The target was the putative pre-16S rRNA nuclease of Blattabacterium.

Target sequence: MAKILGIDYGKIITGLSITDVKQIFAFGLNAIPTKNLMNFLEYFLVYEKIEKIVVGLPKKLNNQKEILIESEIQKFINKFQMKYPKIIIERLDERFTSKMAFDTMIKLGLKKKKRRKKVILNQISATIILQSYLTKKEKKINNS

Starting binder sequence: DDDDDDDDEEIRVAMYDDGKGPKRVVVLKKKKGSDDWEPFYESFSDISEEFEKIIKEFFKLFQ

In silico complex, binder last:
Amino acid sequence: MAKILGIDYGKIITGLSITDVKQIFAFGLNAIPTKNLMNFLEYFLVYEKIEKIVVGLPKKLNNQKEILIESEIQKFINKFQMKYPKIIIERLDERFTSKMAFDTMIKLGLKKKKRRKKVILNQISATIILQSYLTKKEKKINNS
Amino acid sequence: DDDDDDDDEEIRVAMYDDGKGPKRVVVLKKKKGSDDWEPFYESFSDISEEFEKIIKEFFKLFQ
């Protein structure tokens, strides 16, 4: 099996996560500036065999800011698929990922620097997206 | 002091589902002056030594 990459697309910062080759663990990677996302993926895909990318949905699709973010996500997906048509892209509803990421940050005691929390939050959120996808995929296999 | 530790704070998160109960969350922190990751937080009281080794080795490769 190849690895699966998780993406928590944000306007400024994008969170990233990746599985192992057996797709058992979801590992958080360093968050990156969103403007660098396509270049990062072009570099990353030279060295990592990725079969699938899971991209989260914006949490409130009826909010004007979230509608604009979804438009940017679709532009990214279209550009990526034109260059890498064999890599599957799936979307995952992440309505609860921000709450879970925030709760995790509280448990970690990372309250002292508000500006730094966003980078850590995006890493945690991307990991949650990918792990949620893996759980959902496992349920499909068990439904025979 | 915490401010210097918080810039690109070297924490990493791993999550997995062992098929029973809630998802497991492991957070590792890198010691300053070391390339070694050590568990900083676990959502349950213990993680198998095998899984901890796999997680630590993964993050060494993604330095």
């Amino acid at each position: 099996m190849a690895k699966i990459l998780g993406i928590d697309y944000g306007k400024i910062i994008t969170g990233l996560s990746i599985t192992d080759v057996k797709q058992i663990f979801a590992f958080g990677l360093n968050a990156i500036p969103t403007k660098n996302l396509m270049n990062f993926l072009e570099y990353f895909l030279v060295y990592e065999k990725i079969e699938k990318i899971v991209v989260g949905l914006p949490k409130k699709l009826n909010n004007q800011k979230e509608i604009l973010i979804e438009s940017e996500i679709q532009k990214f997906i279209n550009k990526f698929q034109m260059k890498y048509p064999k890599i599957i892209i799936e979307r995952l509803d992440e309505r609860f990922t921000s709450k879970m990421a925030f709760d995790t940050m509280i448990k970690l005691g990372l309250k002292k620097k508000k500006r730094r929390k966003k980078v850590i939050l995006n890493q945690i959120s991307a990991t949650i997206i990918l792990q949620s996808y893996l759980t959902k995929k496992e349920k499909k296999i068990n439904n025979s | 002091d915490d401010d210097d530790d918080d810039d690109d704070e070297e924490i990493r998160v791993a999550m997995y589902d062992d098929g029973k109960g809630p998802k497991r969350v492991v957070v590792l922190k890198k010691k300053k002056g070391s390339d070694d990751w050590e568990p900083f937080y676990e959502s349950f009281s213990d993680i198998s030594e095998e899984f901890e080794k796999i997680i630590k080795e993964f993050f060494k490769l993604f330095q």

All structures and binding outcomes here were predicted in silico, and none was measured.

## Variant 1

The binder received D5I, D6G, I11L and V25L. Of the old residues, only I11, in the first strand, had a steady contact, against target I120. Predicted binding relative to the start: better. This became the parent sequence.

L11 kept I120 and added a backbone hydrogen bond to target Q123, while L25 reached target T104. Loop residues I5 and G6 made backbone hydrogen bonds to target R116, and binder D3 stopped packing against target K113. The added contacts plausibly helped, though no single replacement could be credited.

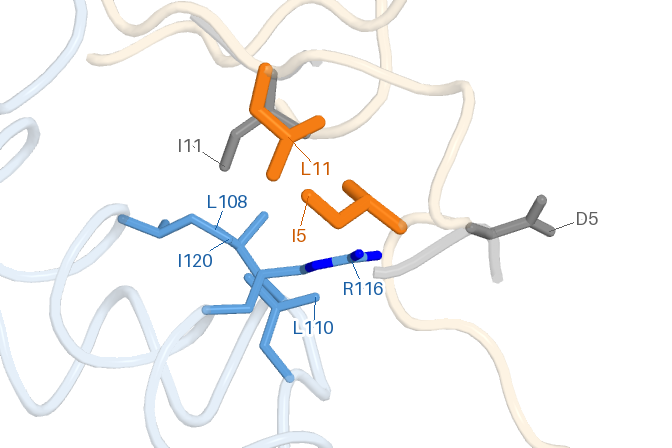
I11L and D5I beside target L108, L110, R116 and I120, with old side chains gray, new ones orange and target residues blue. In every panel, a dashed line is a polar contact in that particular model; some don't hold up in repeat predictions, and the text doesn't count them.

## Variant 2

D7V replaced a loop aspartate salt-bridged to target K113 and R116, and Y16F altered a strand residue resting on target F25. The complex was predicted to form far less readily, and the parent sequence stayed.

No reliable pose emerged. Losing an acid beside two basic residues was a plausible cause, but the missing tyrosine hydroxyl could also have mattered.

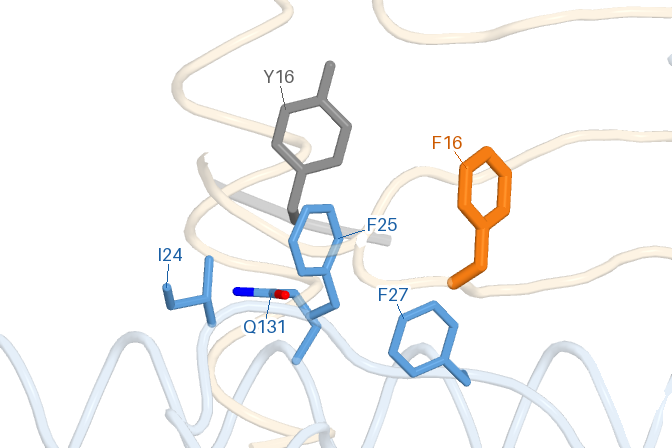
Y16F laid onto the parent's pose, near target I24, F25, F27 and Q131.

## Variant 3

K23L, L25I and F58Y were combined. Binder K23 had lain against target Q131 and T135, L25 against T104, and helix residue F58 against I18 and F27. Predicted engagement was impaired, and the variant was dropped.

I25 kept T104, but L23 lost T135. Y58 hydrogen-bonded to the target G28 backbone and gave up I18, while binder I55 and F62 lost target F25 and F44, respectively. The new polar contact may not have repaid the lost hydrophobic packing.

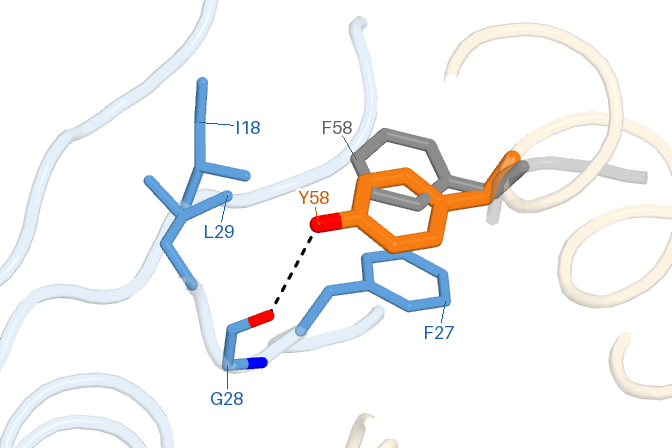
F58Y with target I18, F27, G28 and L29.

## Variant 4

R12E reversed the charge of a first-strand residue that hydrogen-bonded to target N30. With it, the binder was expected to bind far more loosely, so R12 stayed.

The model could not place this variant with confidence. Glutamate is shorter and oppositely charged, and either difference might have unsettled the neighboring strand pairing.

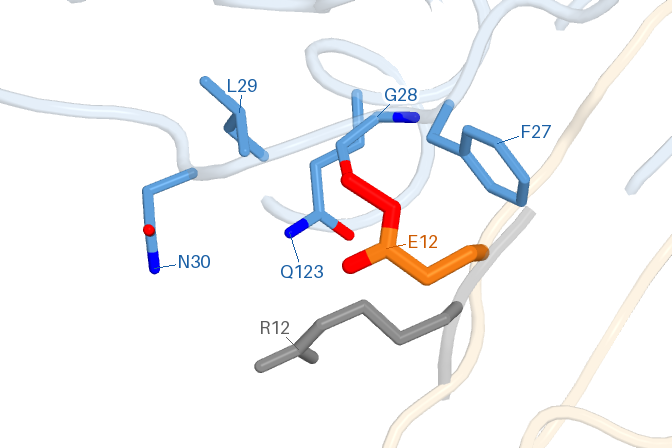
R12E with target F27, G28, L29, N30 and Q123.

## Variant 5

The binder was changed by E9D and F62H, both in loops. E9 had no steady partner, whereas F62 packed against target I18, L29, F44 and E48. Enhanced binding was predicted, and this became the parent sequence.

D9 made a backbone hydrogen bond to target R116, and H62 only grazed target K3 and E48. The phenylalanine's packing thus appeared dispensable, although the contacts did not clearly explain the gain.

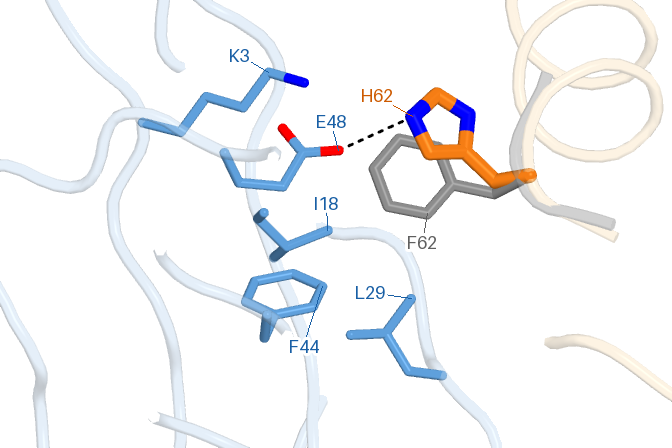
F62H with target K3, I18, L29, F44 and E48.

## Variant 6

F51Y added a hydroxyl to a binder helix residue lying against target F25. Predicted binding versus the parent sequence: better. Y51 was carried forward.

The tyrosine packed against the same ring and gained no contact. Its hydroxyl may suit a partly exposed position, but the contacts left the improvement unexplained.

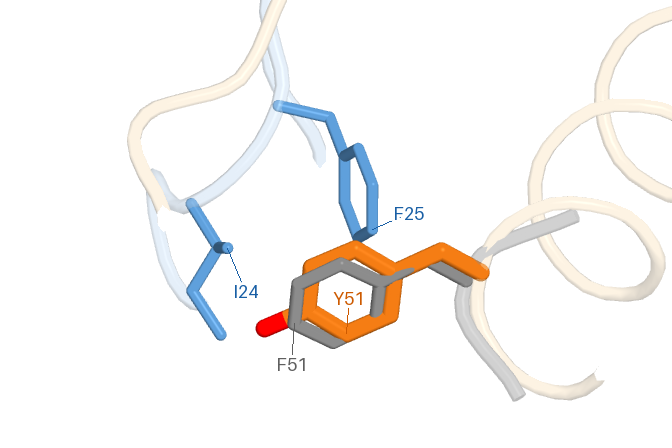
F51Y with target I24 and F25.

## Variant 7

R12F, D17K and K29R were made together. Binder R12 had rested on target N30, D17 had brushed I24, Q131 and T135, and K29 had no steady partner. Complex formation was predicted to be much less favorable, and the parent sequence was kept.

F12 turned to target F27, K17 remained marginal and R29 found no partner. Binder V13 lost its backbone hydrogen bond to target Q123 and its packing on I124, and G6 lost target R116. These losses may have outweighed new contacts from the binder helix, including a salt bridge from E50 to target K22.

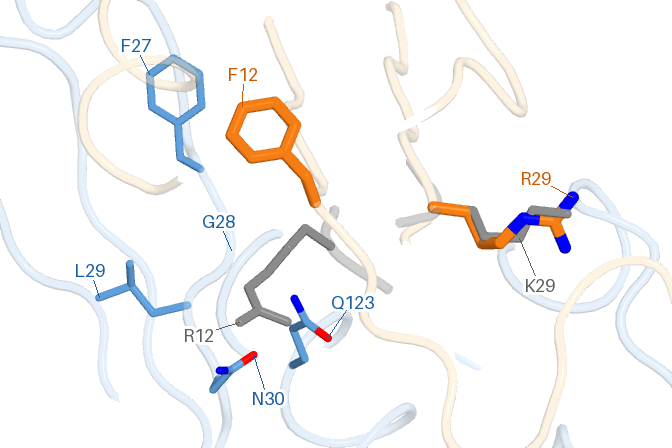
R12F and K29R, with target F27, G28, L29, N30 and Q123.

## Variant 8

This variant carried L11V, R12H, A14V and D17E. Binder L11 had contacted target I120 and Q123, R12 had met N30 and A14 had met F27, while D17 was peripheral. Predicted engagement was severely impaired, and none was retained.

V14 reached target F25 as well as F27, and E17 hydrogen-bonded to target T135. However, H12 had no steady partner, and both V11 and V13 lacked backbone hydrogen bonds to target Q123, suggesting a poorly seated first strand.

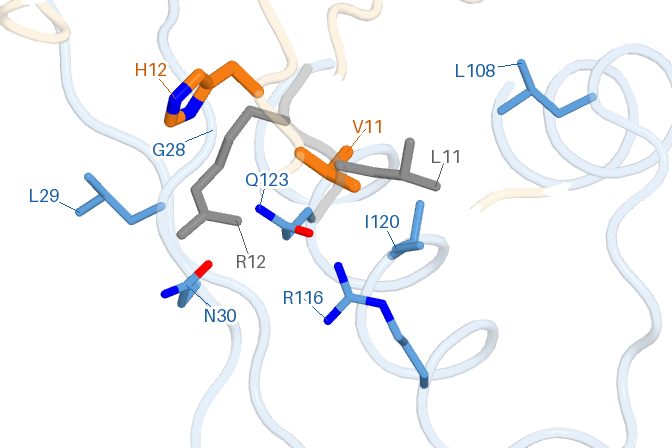
L11V and R12H, with target G28, L29, N30, L108, R116, I120 and Q123.

## Variant 9

K23E reversed the charge of the binder loop residue lying on target Q131 and T135. The variant was predicted to bind much more loosely and was set aside.

No dependable pose was obtained. An acid may be unwelcome beside this target helix, which also carries E138.

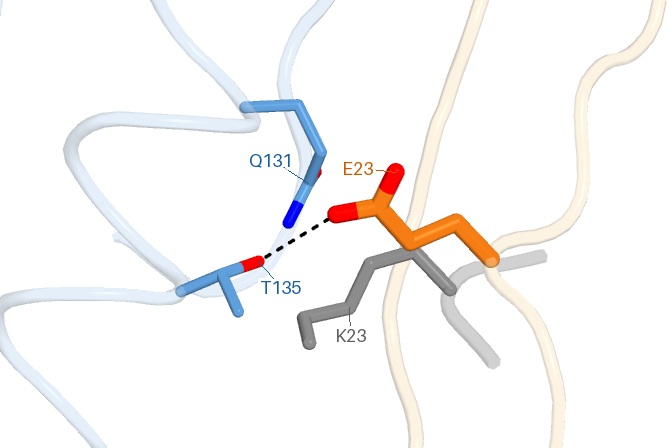
K23E with target Q131 and T135.

## Variant 10

The replacements were D9V, A14S, I54H and F58D. Binder D9 had made a backbone hydrogen bond to target R116, A14 had touched F27, I54 had touched F25, and F58 had covered I18, F27 and L29. A large impairment was predicted, leaving the parent sequence in place.

The binding pose was uncertain. Three nonpolar residues facing a hydrophobic patch had turned polar or charged, a likely penalty, though their effects were not separated.

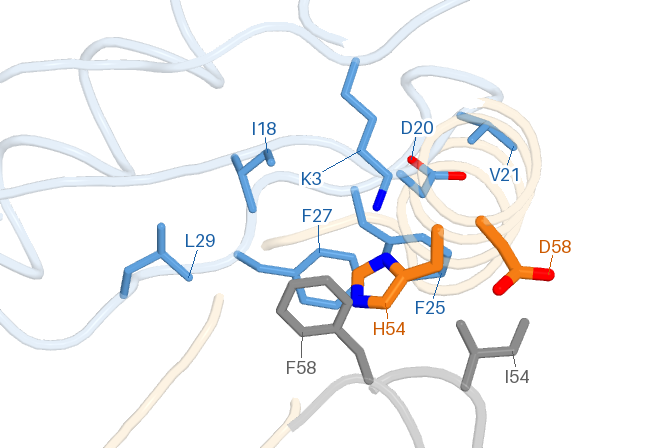
F58D and I54H laid onto the parent's pose, near target I18, F25, F27 and L29.

## Variant 11

I5A, L11F, R12H and V27Q were combined. Binder I5 had contacted target L110 and K113, L11 had met I120 and Q123, R12 had met N30, and V27 had met L108. Predicted binding versus the parent sequence: far worse. The variant was discarded.

The pose shifted. F11 and Q27 kept their partners, H12 moved to target G28 and L29, and A5 lost contact. Binder G6 and D9 released target R116, and K23 left target T135. New salt bridges to target K22 and K117 apparently did not compensate.

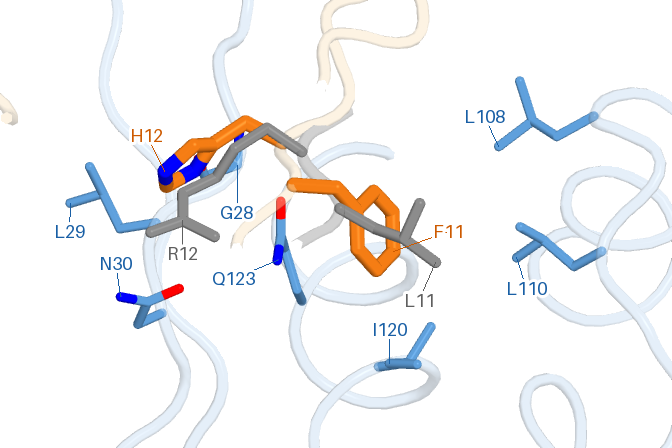
L11F and R12H, with target G28, L29, N30, L108, L110, I120 and Q123.

## Variant 12

R12F was paired with E57D. Binder R12 had packed against target N30, and helix residue E57 had no steady contact. The complex was expected to form far less readily, and the parent sequence stood.

D57 stayed off the target, and F12 again settled on target F27. As in variant 7, binder V13 lost target Q123 and I124 and G6 lost R116, casting suspicion on the shared R12F.

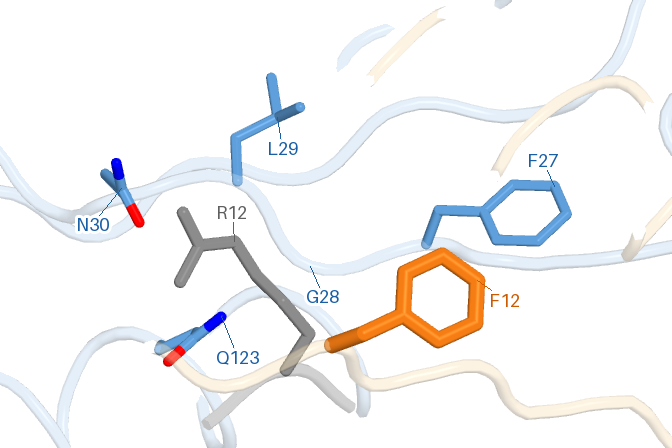
R12F with target F27, G28, L29, N30 and Q123.

## Variant 13

The binder took on A14R, Y16F, K23L and Y51F. A14 had touched target F27, both tyrosines had touched F25, and K23 had touched Q131 and T135. Modelled engagement was greatly impaired, so these were not kept.

No pose was trustworthy. Arginine may have crowded the space alanine occupied, but the variant also undid the favorable F51Y and repeated two replacements from rejected variants.

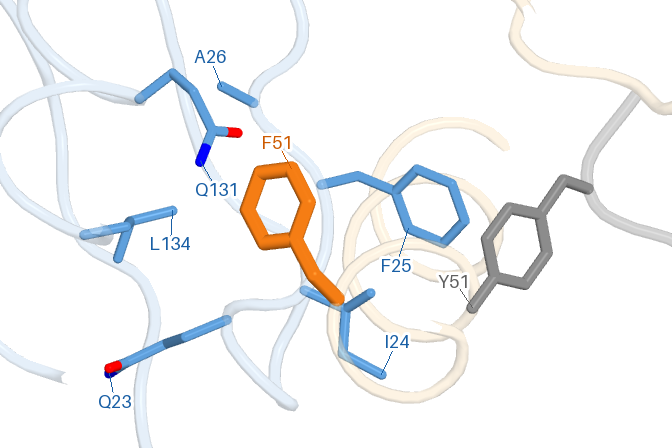
Y51F laid onto the parent's pose, near target Q23, I24, F25 and A26.

## Variant 14

D17K, K23P and F59Y were introduced. Binder D17 had skimmed target I24, Q131 and T135, K23 had packed against Q131 and T135, and helix residue F59 against F27. The binder was predicted to bind more tightly, and this became the parent sequence.

K17 formed a salt bridge with target E138. P23 kept Q131, so that contact needed no positive charge. Y59 retained target F27 and hydrogen-bonded to the G28 backbone, while binder G6 lost target R116. Either new polar contact, or a loop stiffened by proline, could have helped.

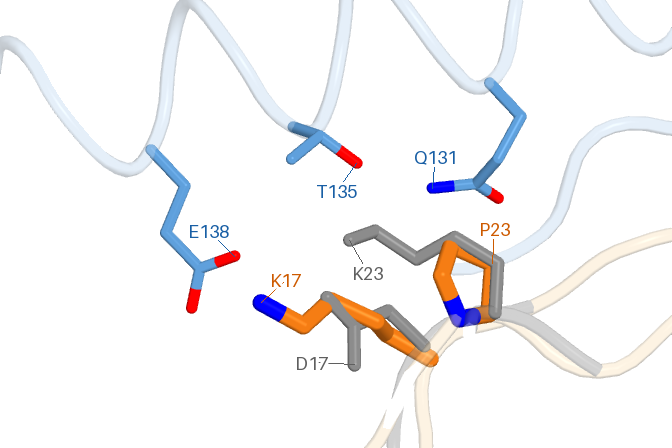
K23P and D17K, with target Q131, T135 and E138.

## Variant 15

R12F was made alone, at a point when binder R12 only lightly touched target G28, N30 and Q123. A large impairment was predicted, and arginine was retained.

F12 packed against target F27, and binder V13 again lost its hydrogen bond to target Q123. This replacement was therefore sufficient for the drop. Arginine seemed to support the strand's seating more than its own contacts implied.

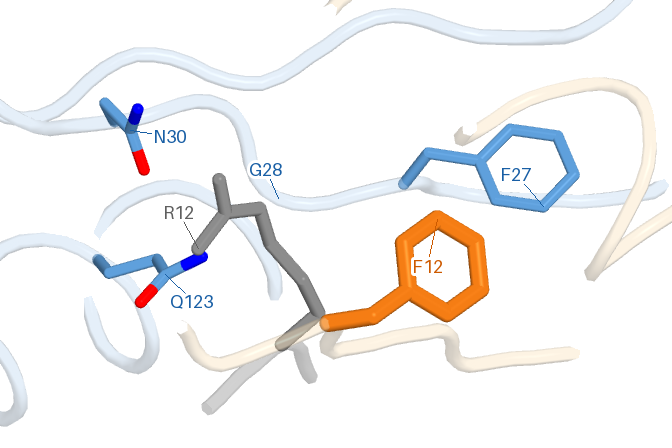
R12F with target F27, G28, N30 and Q123.

## Variant 16

V13I enlarged a binder residue that paired backbone to backbone with target G28, made a backbone hydrogen bond to Q123 and packed against I124 and T127. Predicted binding versus the parent sequence: worse. Valine stayed.

I13 kept both hydrogen bonds and I124 but traded T127 for packing on Q123. The site probably had little room for an extra carbon.

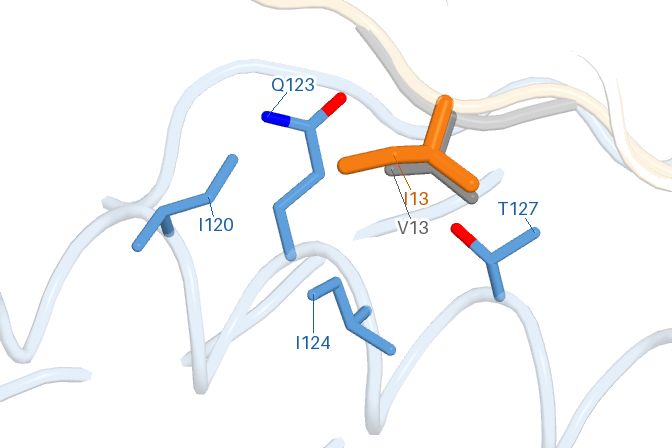
V13I with target I120, Q123, I124 and T127.

## Variant 17

E10V accompanied R12F in the first strand. Binder E10 had no steady partner, and R12 had brushed target G28, N30 and Q123. The complex was predicted to form much less readily, and the parent sequence was unchanged.

V10 made no steady contact, and F12 only grazed target Q123. The backbone hydrogen bond to target R116 passed from binder D7 to G6. V13 once more lost Q123, consistent with R12F disturbing the strand.

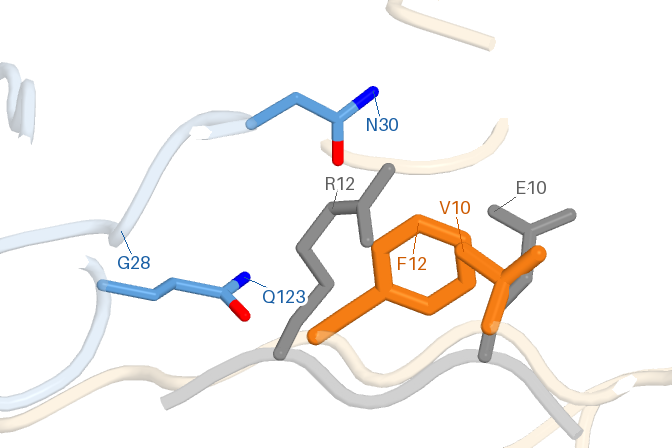
R12F and E10V, with target G28, N30 and Q123.

## Variant 18

V13E and F40K introduced charges. Binder V13 had contacted target G28, Q123, I124 and T127, and F40, in the third strand, had rested on L108. Predicted engagement was strongly impaired, and the variant was rejected.

The model settled on no convincing pose. Either charge could have been costly against largely nonpolar partners.

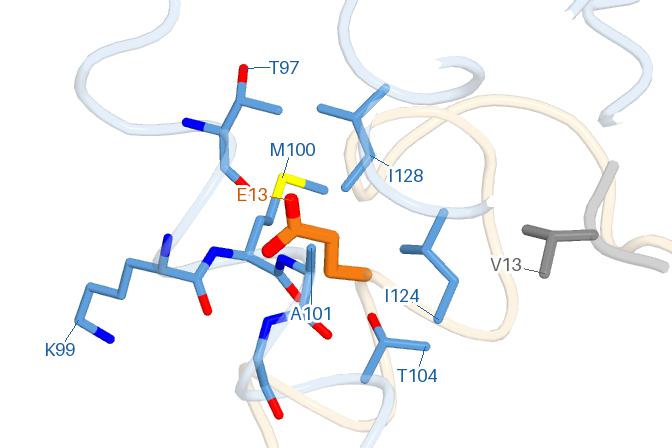
V13E laid onto the parent's pose, near target M100, T104, I124 and I128.

## What the predictions favored

Variant 14 was the best overall, with a confidently modelled interface and far better predicted binding than the start. It accumulated D5I, D6G, E9D, I11L, D17K, K23P, V25L, F51Y, F59Y and F62H.

Final binder sequence: DDDDIGDDDELRVAMYKDGKGPPRLVVLKKKKGSDDWEPFYESFSDISEEYEKIIKEFYKLHQ

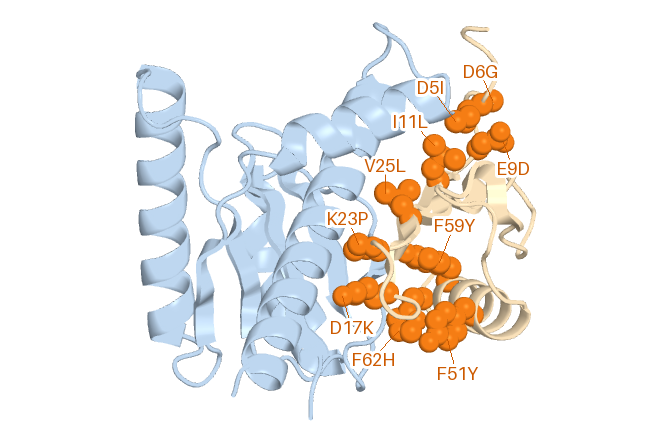
The final complex, with the target pale blue, the binder pale orange and side chains differing from the start as orange spheres.

The predictions favored a binder strand paired with the target's, through V13 to target G28 and M15 to target A26. Nonpolar side chains on this strand met a target helix: L11 on I120, a compact valine at 13 on I124 and T127, and M15 on T127, I128 and Q131. Arginine was preferred at binder position 12, and every variant that lost the hydrogen bond from V13 to target Q123 fared far worse.

Hydrophobic and aromatic residues covered the flanks. Binder Y16, Y51, I54, I55, F58 and Y59 shared target F25 and F27, with tyrosine preferred over phenylalanine at 51. Binder L25, V27, F40 and Y41 covered the target helix from T104 to L108. At the edges, complementary charges paired binder D7 with target K114 and binder K17 with target E138, though neither was tested alone.

The clearest things to avoid in the binder were phenylalanine or glutamate at 12, isoleucine at 13 and glutamate at 23. Charges at 13, 14, 40 or 58 also looked unfavorable, but appeared only alongside other replacements.